Side-chain choices for a minibinder against an anti-sigma factor antagonist

The target is a bacterial anti-sigma factor antagonist, or possibly one domain of it. Its binding site is a largely hydrophobic surface formed by several helices and a loop.

Target sequence: MGISCKRNDEKKTATIQVEGQFDFSLHQAFRDAYRDLTLPGTHVRLDLSKTSYMDSSALGMILLLKEHTDKLGGKITLVSPSEAVNKILTIANFHKLLPVEN

Starting minibinder, 65 residues: SRERLEAFGEAFVVIDLVLVKGYSDEEARRRGREFRREIRRRGPPRDLEELLFAWREFMEELARQ

Backbone model:
Amino acid sequence: MGISCKRNDEKKTATIQVEGQFDFSLHQAFRDAYRDLTLPGTHVRLDLSKTSYMDSSALGMILLLKEHTDKLGGKITLVSPSEAVNKILTIANFHKLLPVEN
Amino acid sequence: SRERLEAFGEAFVVIDLVLVKGYSDEEARRRGREFRREIRRRGPPRDLEELLFAWREFMEELARQ
């Protein structure tokens, strides 16, 4: 249920996990999860392993996260999308924009 | 760029209507073009966040029909 974030400043990484439905109702919580990531070079992992559903607003929110990490000179990786979520990512051609790990 | 944002908005409408709402491809594309025309007319969004709020408003209005 919802959003969680785990940071490791020594490794310059942050993992944001989305559990359940990833839609516009999570907009504020999602932004709050990454807003305070300011360390240059931070690698953000967006963990979709517990994401059961995603609509097109979530695609936009992921692009906002990517914009934030790019400003830091860091990277973003999408992690473990389910088959349903990966279908949406594929149709939106996100695999060409962002690394996806299974 | 503004043209890229408009294309994203149109695509977001089409994708959501087909995959989530069960619209036909033809109807979804028509609504996507309508959304793109609407944001151009009202003042194109300056960034992705503005686009997402415009998209939300459009989808809510559509649902009320």

The binder's first helix lies against target loop residues Tyr53 and Asp55, the helical stretch from Ser56 to Leu63, and Ile91 and Ala92. Its third helix meets target Phe24, His27 and Arg31, along with several residues from Ser57 to Leu64. All structures and binding outcomes here are predicted, not measured. Each variant is compared with its parent, the best design up to that point.

1. What happens when binder phenylalanine 12 is changed to tyrosine? Prediction: The variant is a poorer predicted binder, and the parent stays. Phe12, in the first helix, rests against target Ser56, Leu59 and Gly60, and its backbone hydrogen-bonds to Ser56. The variant cannot be placed reliably on the target, so its contacts are unknown. The added hydroxyl may lack room or a polar partner in this snug spot.

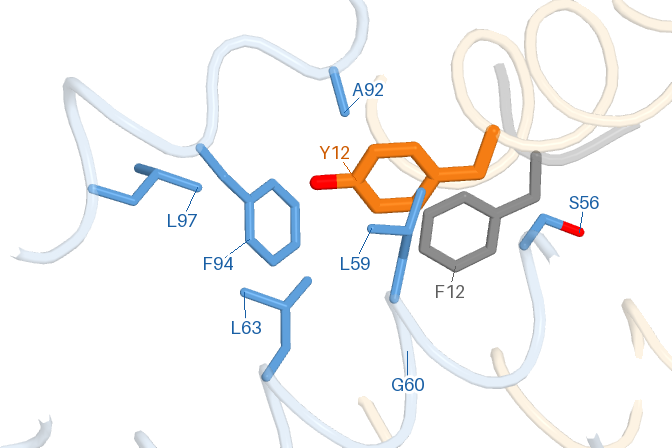
Phenylalanine 12 to tyrosine near target Ser56, Leu59 and Gly60, with the old side chain gray, the new one orange and target residues blue. Each close-up shows one of several predicted models, with close polar atoms joined by dashes; the description keeps to bonds found in a majority of the models.

2. How does the binder fare on changing phenylalanine 53 to arginine? Prediction: The substitution is predicted to weaken binding and is dropped. Phe53, in the third helix, lies against the rings of target Phe24 and His27. No dependable arrangement emerges with arginine, whose flexible, charged side chain is probably a poor match for this aromatic patch.

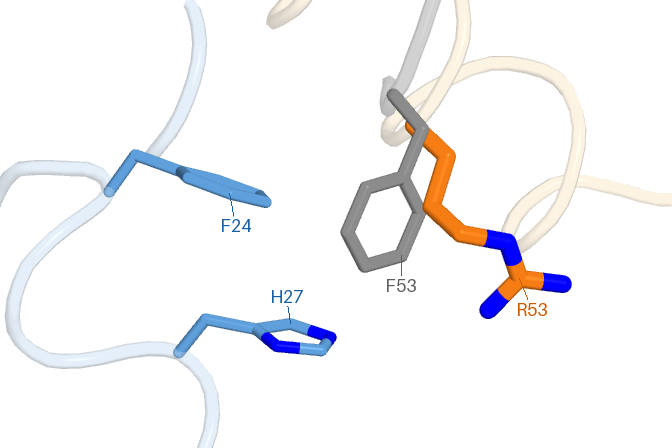
Phenylalanine 53 to arginine, beside target Phe24 and His27.

3. What follows from changing binder arginine 56 to histidine? Prediction: This variant is superior by the score and becomes the parent. Both side chains reach from the third helix to target Phe24, but a compact ring may fit that aromatic neighbor better. Elsewhere, binder Asp16 gains a backbone hydrogen bond to target Ser56, and binder Trp55 comes into contact with the same serine, so part of the benefit may be indirect.

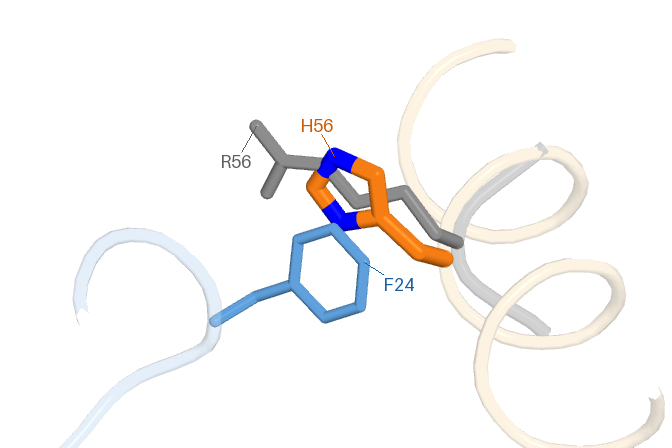
Arginine 56 to histidine, beside target Phe24.

4. What if binder histidine 56 is changed to serine? Prediction: Binding is expected to weaken, so His56 stays. Serine still touches target Phe24, and the contacts alone do not explain the difference. A plausible reading is that its small, polar side chain covers less of the phenyl ring.

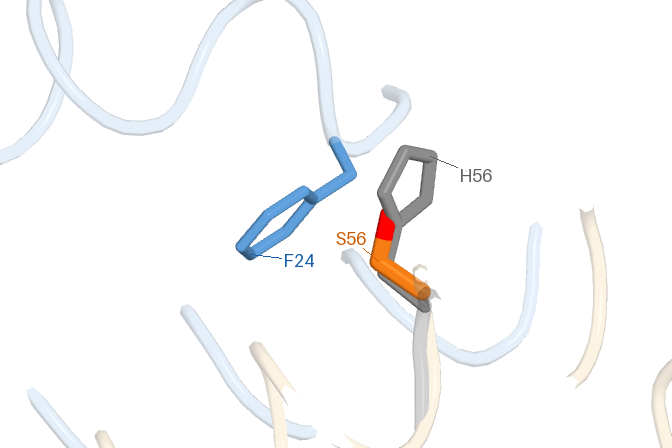
Histidine 56 to serine, with target Phe24.

5. What is the joint effect of changing binder aspartate 16 to threonine and leucine 52 to histidine? Prediction: The variant is a far poorer predicted binder, and neither substitution is kept. In the parent, first-helix Asp16 hydrogen-bonds to target Ser56, while third-helix Leu52 sits against target Phe24 and Ser57. The new complex is too uncertain to read. Lost hydrogen bonds or a polar ring in place of leucine could be responsible, but the two cannot be separated here.

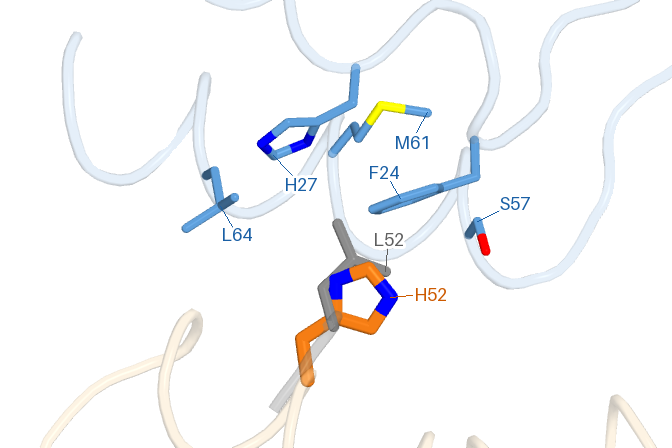
Leucine 52 to histidine, among target Phe24, His27, Ser57, Met61 and Leu64.

6. What comes of changing binder valine 20 to leucine and tryptophan 55 to phenylalanine? Prediction: The pair is predicted to strengthen binding, and both pass into the parent. In the first helix, Leu20 meets target Tyr53 and Asp55, as valine does. In the third, the smaller Phe55 keeps tryptophan's contact with target Ser56 but gives up Ser57. Binder Asp16 also trades a hydrogen bond from its backbone to target Ser56 for one from its side chain. The fit around that serine may improve, though neither substitution can be credited alone.

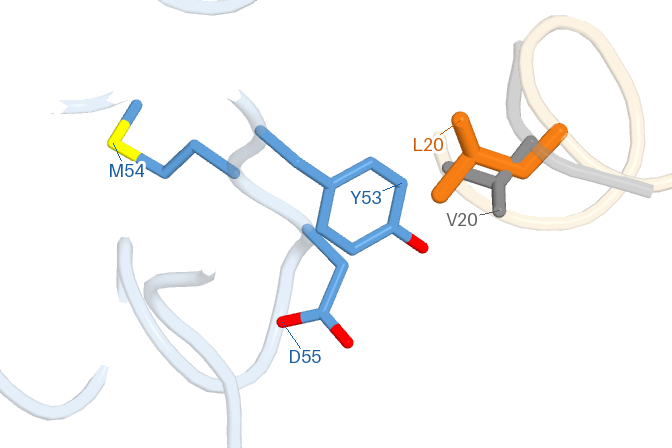
Valine 20 to leucine, beside target Tyr53, Met54 and Asp55.

7. How does the binder respond to changing phenylalanine 53 to arginine and histidine 56 to arginine? Prediction: It is far inferior by the score, and the parent stands. Both original rings touch target Phe24, and Phe53 also meets target His27. The variant has no trustworthy modelled position. Two positive charges a helical turn apart probably suit this patch badly, in keeping with the earlier single comparisons at both positions.

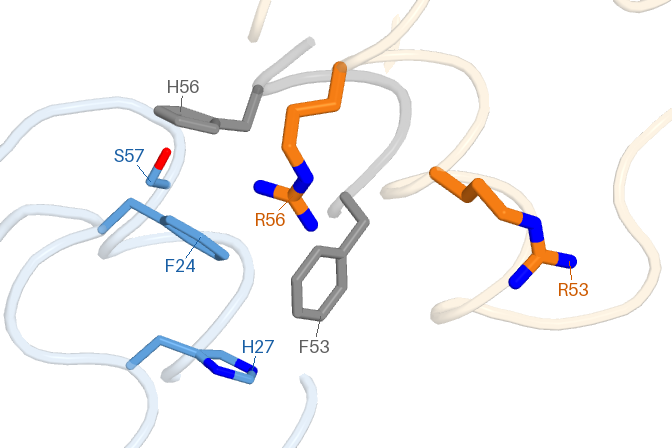
Phenylalanine 53 to arginine and histidine 56 to arginine, near target Phe24, His27 and Ser57.

8. What about changing binder phenylalanine 12 to methionine and phenylalanine 55 to tyrosine? Prediction: Modelled binding is essentially unchanged, and the parent is retained. Met12 keeps the backbone hydrogen bond and contact with target Ser56 but loses Leu59 and Gly60. Tyr55 touches target Ser57 instead of Ser56. Binder Phe8 and Leu52 pick up target Gly60 and Met61, respectively, which may offset the losses.

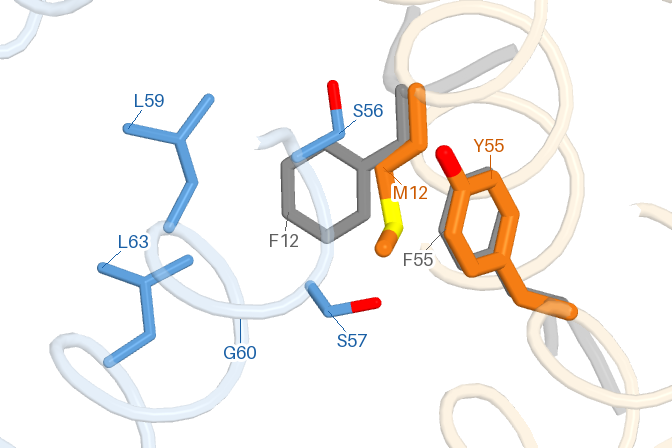
Phenylalanine 12 to methionine and phenylalanine 55 to tyrosine, near target Ser56, Ser57, Leu59 and Gly60.

9. What does changing binder histidine 56 to threonine do? Prediction: It gives a poorer predicted binder and is set aside. Threonine maintains contact with target Phe24, while binder Leu52 shifts from target Ser57 to Met61. As with serine, a small hydroxyl-bearing side chain seems an incomplete replacement for the flat ring.

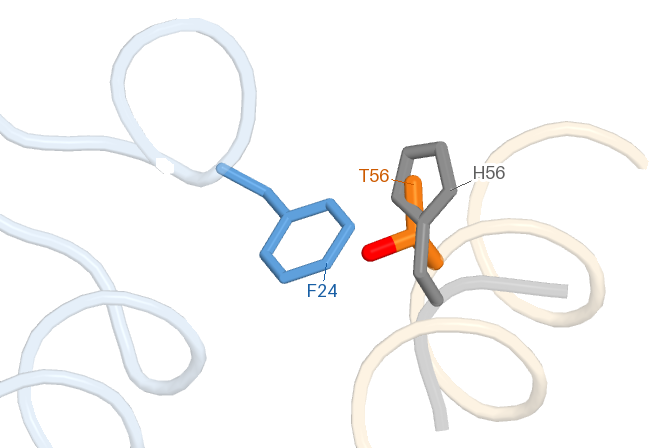
Histidine 56 to threonine, next to target Phe24.

10. What happens on changing binder aspartate 16 to serine? Prediction: Binding is predicted to weaken greatly, so Asp16 remains. Aspartate hydrogen-bonds to both the backbone and side chain of target Ser56, whereas the shorter serine only grazes it. Binder Phe12 loses its hydrogen bond to Ser56 too, and binder Ile15 and Leu20 leave target Ala92 and Tyr53, respectively, although some new contacts form. Asp16 appears to hold the first helix in place, a role that outweighs any repulsion from nearby target Asp55.

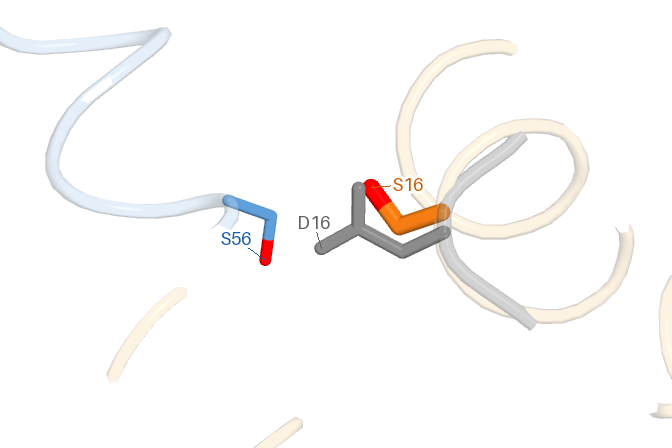
Aspartate 16 to serine beside target Ser56, with the old binder laid onto the new pose.

11. In this parent, what is the effect of changing binder histidine 56 back to arginine? Prediction: The variant is inferior by the score, and histidine is kept. Arginine still reaches target Phe24, but binder Leu52 moves from target Phe24 and Ser57 to Met61 and Leu64. Histidine may therefore matter partly through how it lets its neighbor sit.

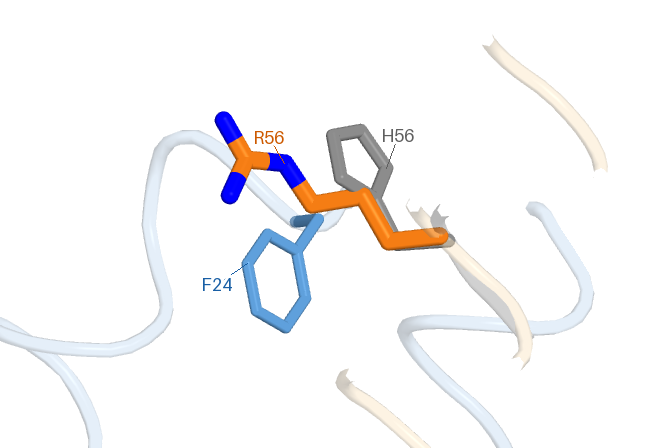
Histidine 56 to arginine, with target Phe24.

12. How does changing binder leucine 20 to isoleucine affect the design? Prediction: The substitution is expected to weaken binding and is not adopted. Both isomers touch target Tyr53 and Asp55. However, binder Phe12 no longer nestles against target Ser56, and binder Ile15 loses target Ala92. Branching close to the backbone may nudge the first helix out of position.

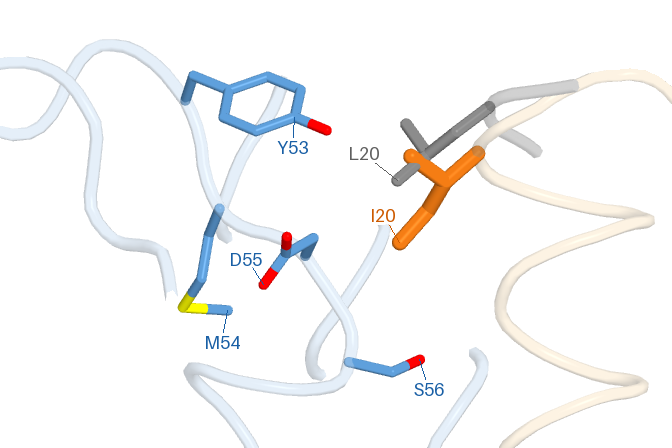
Leucine 20 to isoleucine, near target Tyr53, Met54, Asp55 and Ser56.

13. What if binder leucine 20 is changed to lysine? Prediction: The variant is about level with the parent by the score, and Leu20 stays. Lysine gives up target Tyr53 and Asp55 and finds no lasting partner. This suggests that those contacts are dispensable, and that a flexible side chain can turn toward solvent without disturbing the rest of the helix.

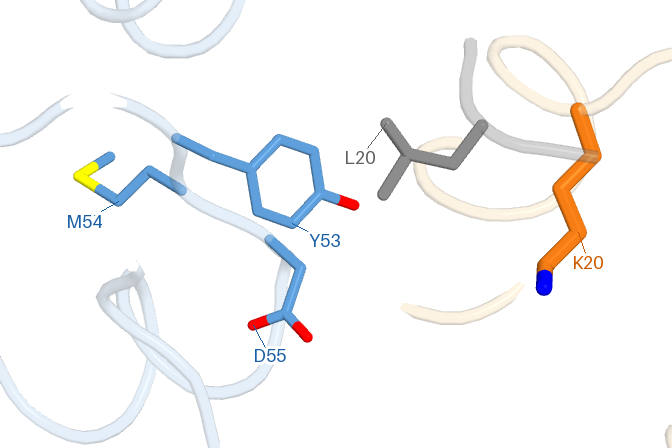
Leucine 20 to lysine, near target Tyr53, Met54 and Asp55.

14. What results from changing binder isoleucine 15 to lysine? Prediction: This is a poorer predicted binder, so the parent is unchanged. Ile15, in the first helix, fits against target Ile88 and Ala92, while lysine makes no consistent contact. Binder Phe12 and Asp16 also each lose a hydrogen bond to target Ser56. A charged group probably cannot settle on this nonpolar patch, leaving the helix less well supported.

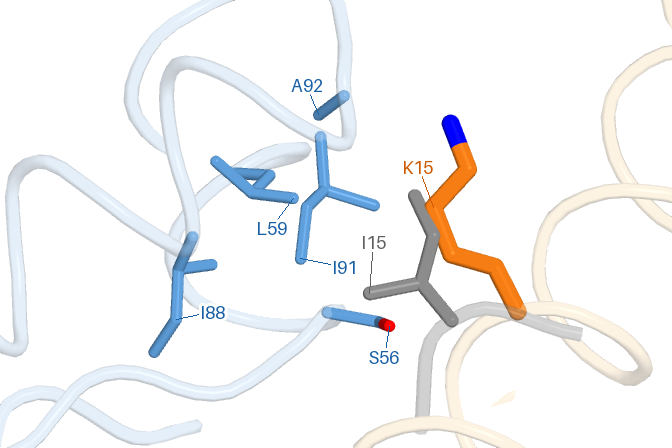
Isoleucine 15 to lysine, among target Ser56, Leu59, Ile88, Ile91 and Ala92.

15. What follows from changing binder leucine 19 to valine and glutamate 49 to tryptophan? Prediction: The result is a better predicted binder and becomes the parent. In the first helix, Leu19 rests on target Ile88 and Ile91, whereas valine only brushes them and Lys87. In the third, Glu49 has a hydrogen bond to target His27, a salt bridge with Arg31 and contact with Leu64. Tryptophan lies against all of these residues. Its broad ring may more than repay the lost polar bonds, but its effect is not isolated from valine's.

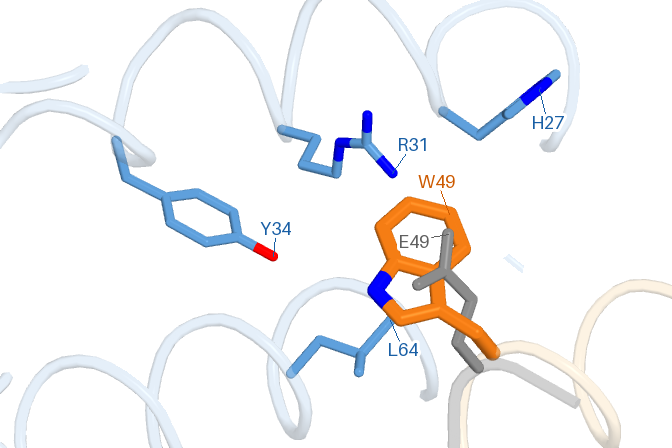
Glutamate 49 to tryptophan, among target His27, Arg31, Tyr34 and Leu64.

16. How does the binder fare on changing aspartate 16 to asparagine? Prediction: It is far inferior by the score, and Asp16 is retained. Asparagine is similar in size and removes the like charge near target Asp55, yet no credible complex is modelled. Aspartate's carboxylate may be the better acceptor for hydrogen bonds from the backbone and hydroxyl of target Ser56. That serine begins a helix, where negative charge is often favorable.

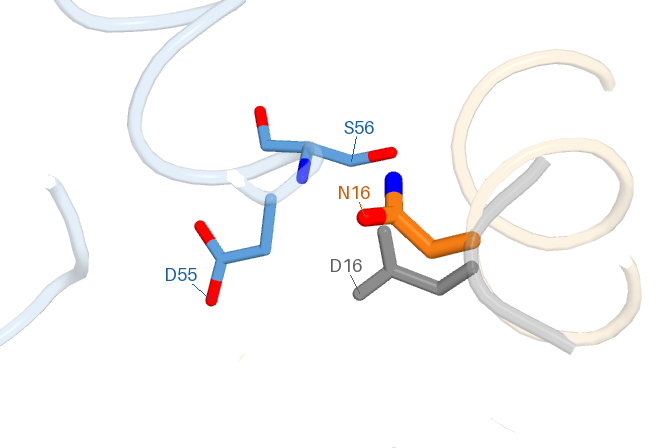
Aspartate 16 to asparagine near target Asp55 and Ser56, with the variant laid onto the earlier design's pose.

17. What does changing binder phenylalanine 8 to leucine do? Prediction: It is predicted to strengthen binding and is carried forward. Both side chains extend from the first helix to target Leu63, so the contacts offer no clear explanation. Leucine may simply fit more easily while keeping the contact hydrophobic.

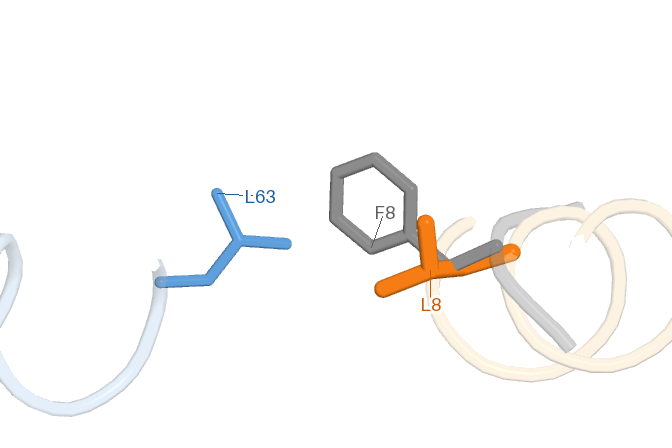
Phenylalanine 8 to leucine, beside target Leu63.

Variant 17 is the best design overall, a far better predicted binder than the start, with a confidently modelled interface. It carries phenylalanine 8 to leucine, leucine 19 to valine, valine 20 to leucine, glutamate 49 to tryptophan, tryptophan 55 to phenylalanine and arginine 56 to histidine.

Final sequence: SRERLEALGEAFVVIDLVVLKGYSDEEARRRGREFRREIRRRGPPRDLWELLFAFHEFMEELARQ

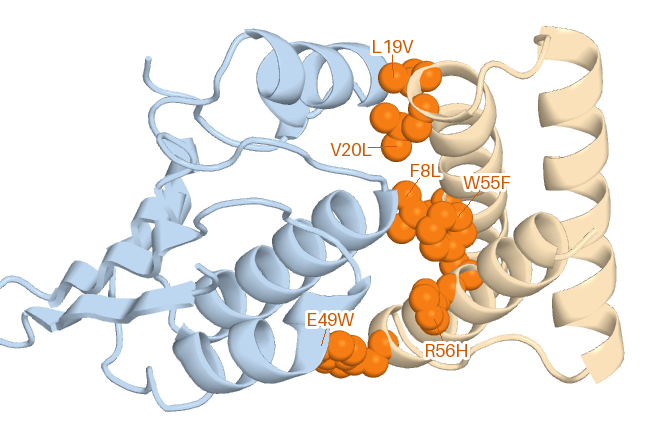
The whole final complex, with the target pale blue, the binder pale orange and side chains that differ from the start as orange spheres.

On the binder's first helix, the predictions favor a polar anchor within a hydrophobic face. Asp16 hydrogen-bonds to target Ser56, Phe12 covers target Ser56, Leu59 and Gly60, Ile15 meets target Ile88 and Ala92, and Leu8 meets target Leu63. Position 20 accepts leucine or lysine, and Met12 is tolerated alongside Tyr55.

On the third helix, they favor rings, with Phe53 and His56 against target Phe24 and binder Leu48 and Leu52 filling out the nonpolar face. Trp49, across target His27, Arg31 and Leu64, is favored together with binder Val19, as Phe55 is with Leu20.

The predictions argue against replacing binder Asp16, even with its close relative asparagine. They also disfavor tyrosine at 12, lysine at 15, isoleucine at 20, arginine at 53, and arginine, serine or threonine at 56.